# Mutating an antibody Fv against an HxlR family regulator

The target was an HxlR family transcriptional regulator from Cyanophyceae: MPMPHAQNGTKISGTKLDSPVHLMLSYIGGKWAILILQELFQGSRRTNEFLSALPGISTKTLTARLRELESYGLVKRTVFPEVPPRVEYALTAKGQEVQPIMAALDQVGQHWLIHSPASRPTTLYGTRSR

The starting binder was an antibody Fv, made of a VH and a VL chain: VH: QVQLQESGPGLVAPSQSLSITCTVSGFLLAFYSVNWVRQPPGKGLEWLGMIRYDGRTYYNSALKSRLSISKDNSKSQVFLKMNSLHTDDTARYYCARVDYQSSFYWGQGTTVTVSS VL: DIVLTQSPASLSASVGETVTITCRASGNIDGYLAWYQQKQGKSPQLLVYYASFLSDGVPSRFSGSGSGTQYSLKINSLQPDDFGSYYCQHIDPPRTFGGGTKLEIK

Computed backbone of the complex, before any changes:
Amino acid sequence: MPMPHAQNGTKISGTKLDSPVHLMLSYIGGKWAILILQELFQGSRRTNEFLSALPGISTKTLTARLRELESYGLVKRTVFPEVPPRVEYALTAKGQEVQPIMAALDQVGQHWLIHSPASRPTTLYGTRSR
Amino acid sequence: QVQLQESGPGLVAPSQSLSITCTVSGFLLAFYSVNWVRQPPGKGLEWLGMIRYDGRTYYNSALKSRLSISKDNSKSQVFLKMNSLHTDDTARYYCARVDYQSSFYWGQGTTVTVSS
Amino acid sequence: DIVLTQSPASLSASVGETVTITCRASGNIDGYLAWYQQKQGKSPQLLVYYASFLSDGVPSRFSGSGSGTQYSLKINSLQPDDFGSYYCQHIDPPRTFGGGTKLEIK
């Protein structure tokens, strides 16, 4: 049975570019995107620093996610002319605008860790959060 | 509520070691980083170092050879140790949780005087 | 380590004036900069994070701006409660502070 379509043009099965929340999910809703941004809010990072901070991510996956974030204008890649060349990633001004979302996630997470410690979901990355 | 409180020796002789304990409440050290900052009398703020939630440490390069930061998550305590004290290490010492967040917390600080 | 140079080192101003404090970094810091206010005998308080975002509860007459190596804090319509010291800080470890700016009542 087909579902009735929502007013104002949003479809359940289609691209959801009409809603502000759907727009944000299209940029940062993918696996790893939030965690990569979380690292970059703490400073610029090289590939090895991401791999250390994000256990379980492969170099291939990390590189693909960084390329996507760069294509969205959220992250910039800088090559420093050293021997060997050093590559660093940092937030752009547009990427820095995501900060209120990160702060809200952290605030709710802090509250839940302190006041509801007995029950936690399995993390997306195969380890429990403790 | 989130709180940090420093406890230190007050007076220490030159060439001795300084130990300060930061006791925290309202958050878990397993998930948050803590910074150490000092301020000599009448002077500016100087970042000393930090310990990350995962136990990694970073230090002010000029002081690195004399500093050690450690923690005990189960006791909610962070420890600062500084060796080979000089009189210019006289300062108020703070611990703080200062992240990218729109809110953050400092302890009230503890004064350490290095004098013979 | 990044060196942050604040200017001026001290500043005298009257209530109602607009003041600007600058912070110059020895290298590009990509907006990874915070501003703090410290009143005599108190712990520092965060005013601005990521160069331009106001911390919760900070009046809108405070604003931060800048990019690359050049940053500033502007205080419009100075109030009696604004006198004290101001510090910038690089927030990518090592988290170096600037030398501070003392803002005094004229």

Residues are numbered sequentially along each chain, and those without a VH or VL label belong to the target. Every structure and binding outcome here came from prediction, and none was measured.

The site combined the stretch from Gln38 to Arg45, the strand residues Lys76, Ala90 and Leu91, and a helix carrying Gln96, Gln99 and Gln110. In the starting model, VL Tyr32 lay against Leu40 and Ala90, while VL Asp30 and VL Asp92 formed salt bridges with Lys76 and Arg45, respectively. VH Tyr100 sat among Gln38, Phe41 and Met102, and aromatic residues from both chains lined the helix.

Each step mutated the best design so far, called the parent sequence.

## 1. VH Y53K and VL G31N

With VH Y53K and VL G31N, the binder was predicted to bind the target more readily. In CDR-H2, VH Tyr53 had only grazed Glu39, and the lysine grazed both Gln38 and Glu39. In CDR-L1, the asparagine stayed as marginally in touch with Gln96 as the glycine had been.

A positive charge near Glu39 may have helped, but these faint contacts did not explain the gain or show which mutation produced it. Both were carried forward.

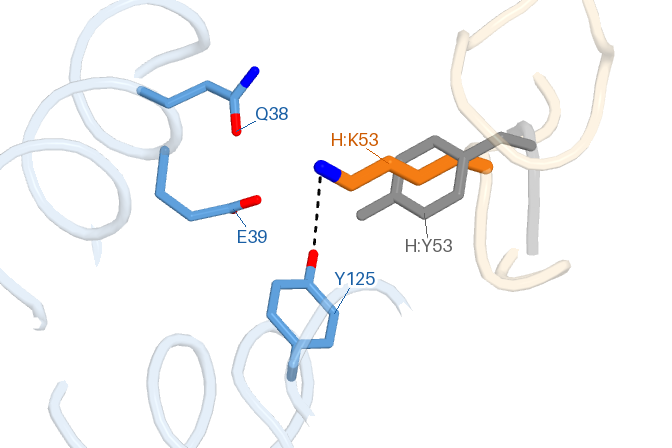
VH Y53K near Gln38, Glu39 and Tyr125, with the old side chain in gray, the new one in orange and target residues in blue. Here and below, any dashes link polar atoms that lie close in one sampled model; some don't hold up in repeat predictions, and the text doesn't count them.

## 2. VH Y32K and VL F53Q

The variant with VH Y32K and VL F53Q showed essentially unchanged predicted binding. VH Tyr32, in CDR-H1, had hydrogen-bonded to Asp106 and rested against it and Gln110. Lysine replaced those contacts with a salt bridge to Asp106. In CDR-L2, glutamine gave up the phenylalanine's packing against Gln96 and Glu97. The new charge pair may have offset the lost ring contacts. Neither mutation was kept.

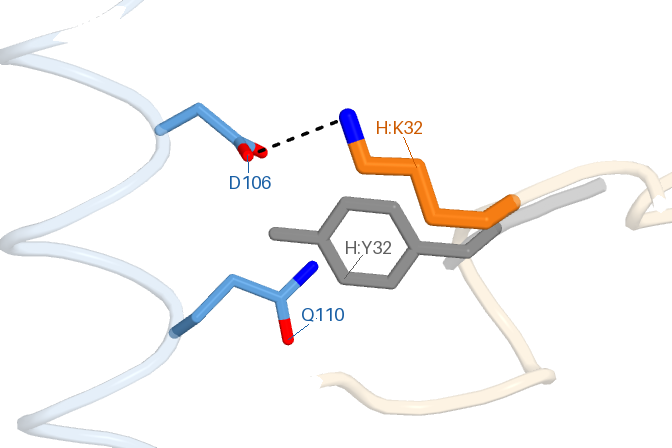
VH Y32K beside Asp106 and Gln110.

## 3. VH D99E

Assessed with VH D99E, the binder was predicted to perform like the parent sequence. This CDR-H3 aspartate had only brushed Gln42, and the longer glutamate found no lasting partner. With the charge preserved and little contact to lose, the swap probably changed very little. The aspartate stayed.

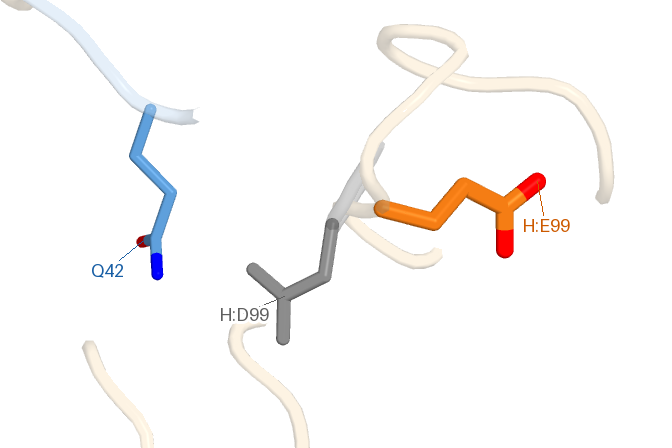
VH D99E with Gln42.

## 4. VH Y100V

For the VH Y100V variant, the modelled interface bound about as well as before. In the parent sequence's model, this CDR-H3 tyrosine only skimmed Phe41, Gln42 and Gln99. The small, branched valine settled against Ala103 and Asp106 instead. A loosely seated ring had apparently been exchanged for helix packing of similar worth, and valine was not adopted.

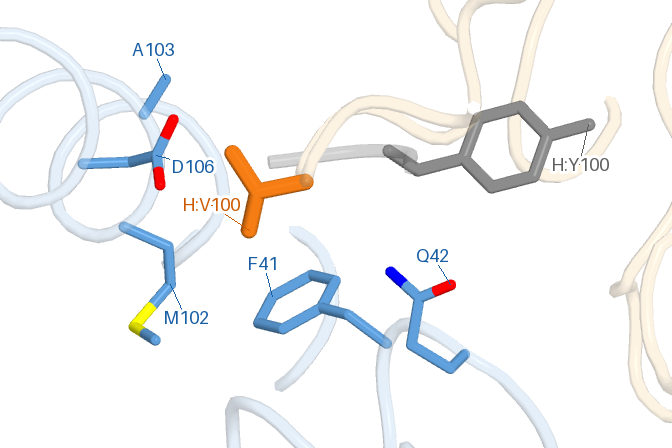
VH Y100V among Phe41, Gln42, Met102, Ala103 and Asp106.

## 5. VH D54L and VL R95L

Judged against the parent sequence, the variant with VH D54L and VL R95L had a predicted hold that was neither firmer nor looser. VH Asp54, in CDR-H2, had hovered by Ser52 and Ala53, whereas leucine made nonpolar contact with Ala53 and Pro55. In CDR-L3, replacing the arginine removed a faint contact with Gln42. The effects may have been small or may have cancelled, and both mutations were dropped.

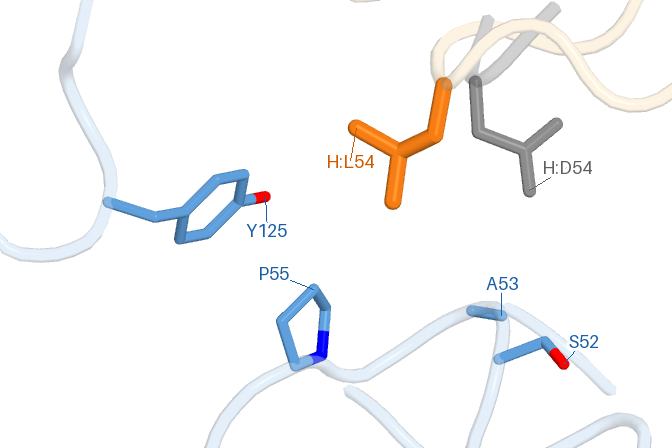
VH D54L near Ser52, Ala53, Pro55 and Tyr125.

## 6. VH S102Y

Carrying VH S102Y, the binder was expected to bind like the parent sequence. The CDR-H3 serine had scarcely reached Gln99, and the tyrosine leaned on Ala103. There seemed to be room for a ring, but covering an alanine methyl group may have buried too little surface to matter. The serine remained.

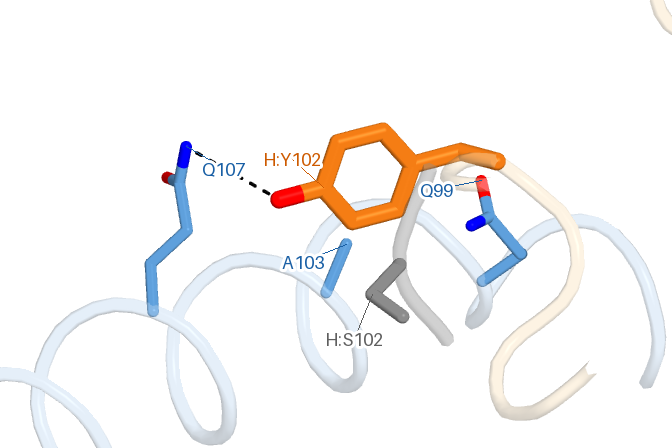
VH S102Y with Gln99, Ala103 and Gln107, the old binder superimposed on the new pose.

## 7. VH S102A and VL Y32K

With VH S102A and VL Y32K, the binder was predicted to bind far less readily. The alanine kept the serine's glancing contact with Gln99. VL Tyr32, in CDR-L1, had hydrogen-bonded to the backbones of Leu40 and Leu91 while packing against Leu40, Gly43, Ser44 and Ala90. Lysine offered only a hydrogen bond to Ser44, and the salt bridge from VL Asp92 to Arg45 also disappeared.

Although the mutations were not separated, losing the tyrosine was the likelier cause, since a flexible lysine cannot reproduce a flat ring with a precisely placed hydroxyl. The pair was discarded.

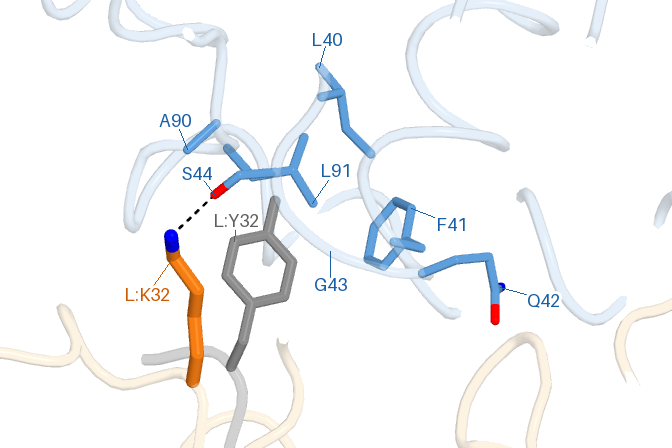
VL Y32K beside Leu40 through Ser44, Ala90 and Leu91.

## 8. VL Y32R

The VL Y32R variant showed reduced predicted binding. Arginine packed only against Gly43 and made neither of the tyrosine's backbone hydrogen bonds. VL Asp92 also lost its contact with Gly43 and its salt bridge to Arg45.

Elsewhere, VH Arg56 gained packing and a salt bridge with Glu49, and VH Arg52 came against Arg45, but these evidently did not compensate. As a single mutation, this step showed directly that the model preferred tyrosine here, and the parent sequence stood.

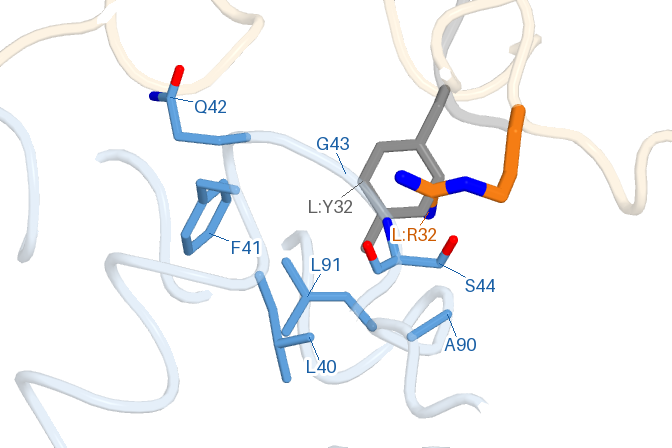
VL Y32R with Leu40 through Ser44, Ala90 and Leu91.

## 9. VH Y100W

Assessed with VH Y100W, the binder was predicted to outperform the parent sequence. Where tyrosine had only skimmed Phe41, Gln42 and Gln99, tryptophan packed against them. Its larger indole ring probably filled space that the tyrosine left open, offering a broad face to the phenyl ring and the glutamine side chains. That reading also fitted step 4, where the smaller valine brought no gain. The mutation joined the parent sequence.

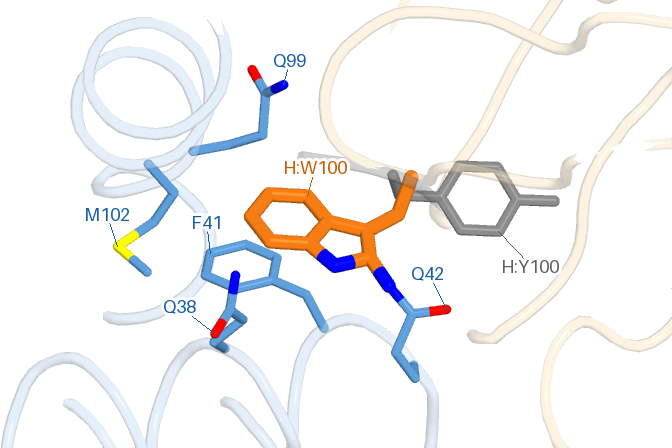
VH Y100W among Gln38, Phe41, Gln42, Gln99 and Met102.

## 10. VH L28S

For the VH L28S variant, the modelled interface bound worse. This CDR-H1 leucine had made only slight contact with Arg120, and serine made none that persisted, which hardly explained the drop. However, VH Phe31 also lost its packing against Leu124, as did VL Tyr32 against Ser44. The leucine may have supported its loop and, through it, the seating of the Fv. It was retained.

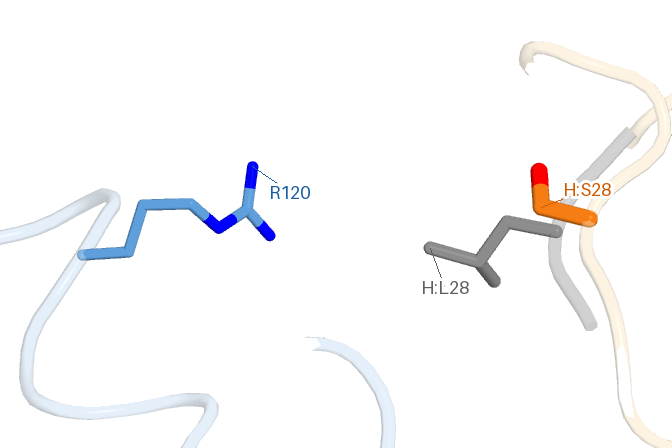
VH L28S with Arg120.

## 11. VH D54T and VL Y32W

Judged against the parent sequence, the variant with VH D54T and VL Y32W had a far looser predicted hold. The threonine gained packing against Ala53. The tryptophan still lay on Gly43 and Ala90, but lost the tyrosine's other packing and its backbone hydrogen bonds. Salt bridges from VH Arg52 to Glu39 and from VL Asp92 to Arg45 vanished, while one formed between VH Arg56 and Glu49.

The threonine's share was unknown, but the contacts suggested that aromatic bulk could not replace the shape and hydroxyl of VL Tyr32. Neither mutation went forward.

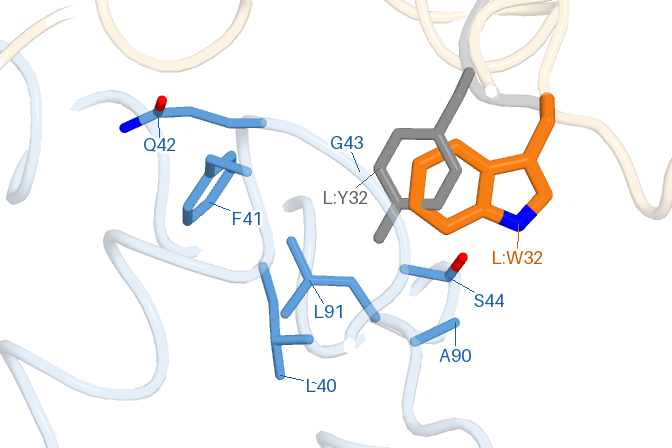
VL Y32W near Leu40 through Ser44, Ala90 and Leu91.

## 12. VL Y49W

Carrying VL Y49W, the binder was expected to bind worse than the parent sequence. This framework tyrosine had both packed against Gln99 and hydrogen-bonded to it. Tryptophan did neither and merely brushed Phe41, while VH Phe31 lost its packing against Leu124. The glutamine's amide probably suited a hydroxyl-bearing ring better than a bulkier indole, and the tyrosine stayed.

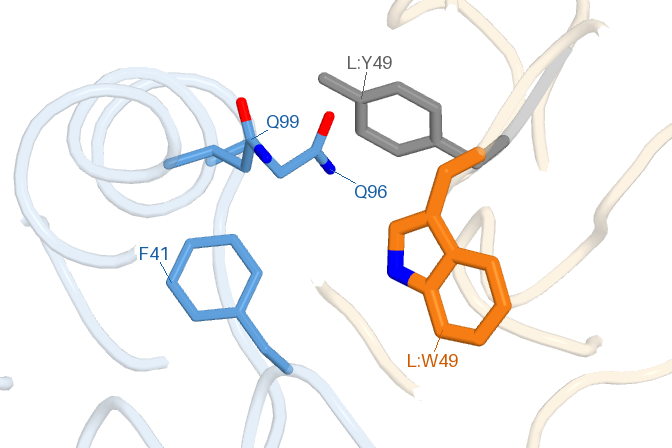
VL Y49W with Phe41, Gln96 and Gln99.

## 13. VH R56I and VL D92E

With VH R56I and VL D92E, the binder was predicted to bind less readily. In CDR-H2, isoleucine lost the arginine's slight touch on Ser52. In CDR-L3, glutamate preserved the aspartate's packing against Gly43 and hydrogen bonds to Ser44, but not its salt bridge to Arg45. The bridge from VH Arg52 to Glu39 went too.

An extra methylene can put the same charge in a less useful place, though either mutation could have caused the decline. Both were set aside.

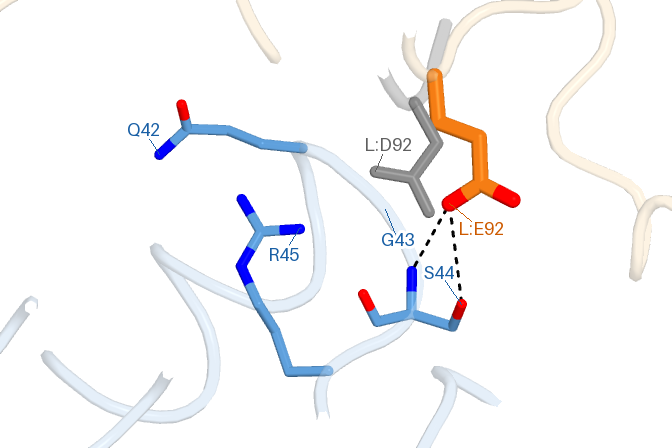
VL D92E beside Gln42, Gly43, Ser44 and Arg45.

## 14. VL Y32G and VL Y50R

The variant with VL Y32G and VL Y50R showed greatly reduced predicted binding. Glycine removed the side chain that had linked the backbones of Leu40 and Leu91, and arginine replaced a CDR-L2 ring that had rested on Gln96. The binder could not be placed reliably on the target, so no new contacts could be read. The result fitted the earlier losses at VL position 32 without isolating either mutation, and the parent sequence was kept.

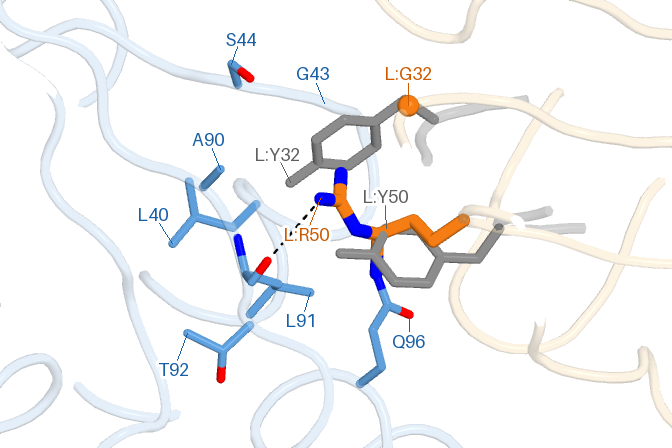
VL Y50R and VL Y32G with Leu40, Gly43, Ser44, Ala90, Leu91, Thr92 and Gln96.

## 15. VL P93N and VL P94V

Assessed with VL P93N and VL P94V, the binder was predicted to outperform the parent sequence. VL Pro93 had only grazed Gln42, whereas the asparagine hydrogen-bonded to Arg45. VL position 94 had no stable target contact before or after. Next door, VL Asp92 gave up its contacts with Gly43 and Ser44 but kept its salt bridge to Arg45.

Replacing adjacent prolines may have let CDR-L3 reshape around that arginine, so the gain could have come from the backbone as well as the new hydrogen bond. Both mutations were carried forward.

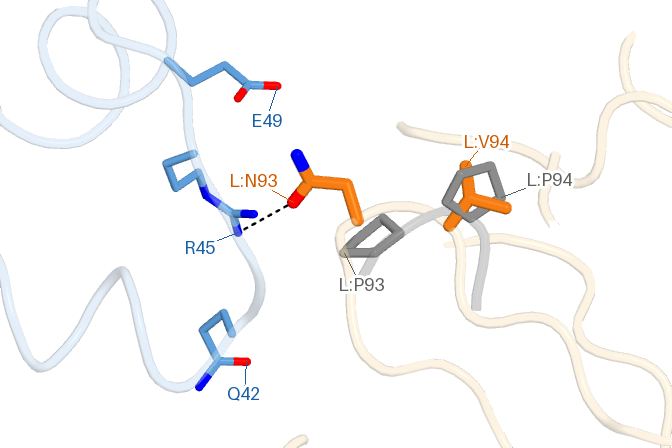
VL P93N and VL P94V near Gln42, Arg45 and Glu49.

## 16. VH S102A and VL F53R

For the variant with VH S102A and VL F53R, the modelled interface bound much as before. Neither residue at VH position 102 engaged the target consistently, and the arginine lay against Gln96 as the phenylalanine had. Its long side chain apparently supplied similar packing. The parent sequence was unchanged.

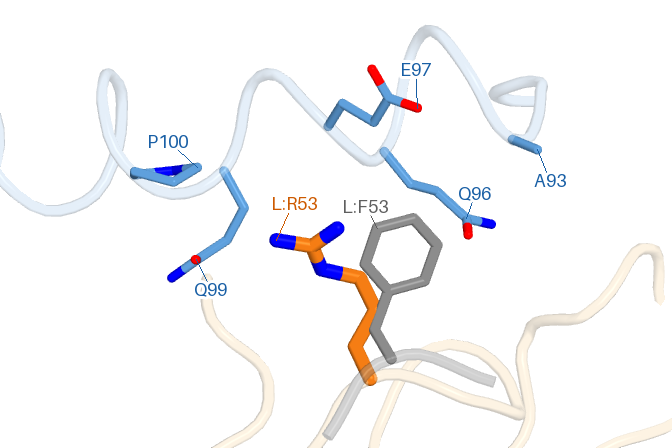
VL F53R with Ala93, Gln96, Glu97, Gln99 and Pro100.

## 17. VH F27Q and VH D54Y

Judged against the parent sequence, the variant with VH F27Q and VH D54Y had about the same predicted hold. In CDR-H1, the phenylalanine had brushed Gln110 and Ile114, and glutamine brushed only Gln110. The new tyrosine rested on Pro55, and VL Tyr49 gained packing against Gln96. As in step 5, reaching Pro55 came with no net benefit, perhaps because it lay at the rim of the site. Neither mutation was kept.

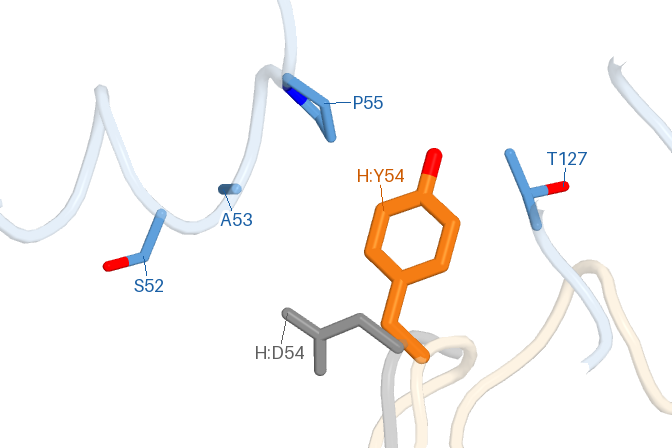
VH D54Y near Ser52, Ala53, Pro55 and Thr127.

## The resulting design

The best design emerged from step 15 and carried VH Y53K, VH Y100W, VL G31N, VL P93N and VL P94V: VH: QVQLQESGPGLVAPSQSLSITCTVSGFLLAFYSVNWVRQPPGKGLEWLGMIRKDGRTYYNSALKSRLSISKDNSKSQVFLKMNSLHTDDTARYYCARVDWQSSFYWGQGTTVTVSS VL: DIVLTQSPASLSASVGETVTITCRASGNIDNYLAWYQQKQGKSPQLLVYYASFLSDGVPSRFSGSGSGTQYSLKINSLQPDDFGSYYCQHIDNVRTFGGGTKLEIK

It was predicted to bind far better than the starting Fv, though confidence in its modelled interface was only moderate.

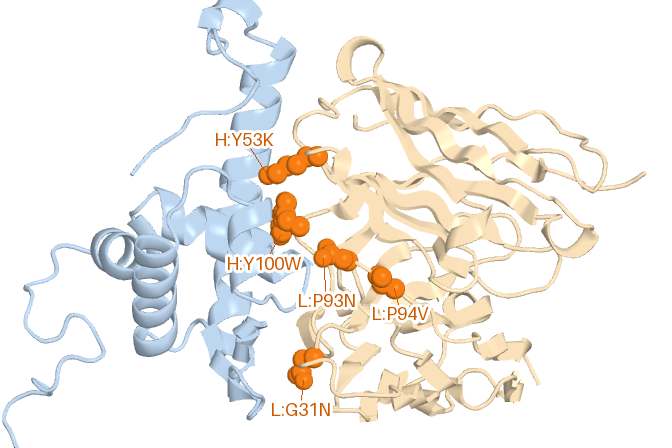
The whole final complex, with the target in pale blue, the binder in pale orange and side chains that differ from the start as orange spheres.

## What this target wants from a binder

The predictions most consistently favored tyrosine at VL position 32, packed against Leu40, Gly43, Ser44 and Ala90 and hydrogen-bonded to the backbones of Leu40 and Leu91. They also preferred tyrosine to tryptophan at VL position 49, facing Gln99. At Arg45, the favored arrangement was the short acid of VL Asp92 beside the amide of VL Asn93, which arrived together with VL Val94.

On VH, the predictions favored a large aromatic at position 100, although its exact seat was uncertain: the tryptophan met Phe41, Gln42 and Gln99 when introduced, but Ala103 and Asp106 in the final model. They also favored hydrophobic VH Leu28, which ended up alongside VH Phe31 against Leu113. Salt bridges from VH Arg52 to Glu39 and from VL Asp30 to Lys76 were present too, but were never tested directly.

Extra packing from VH positions 54 and 102 brought no predicted gain, and VL position 53 appeared tolerant. The changes to avoid were replacing VL Tyr32, even with another aromatic, enlarging VL Tyr49 and trading VH Leu28 for a small polar residue. Every variant that lost the salt bridge from VL Asp92 to Arg45 was also predicted to bind worse, so the models favored keeping that pair intact.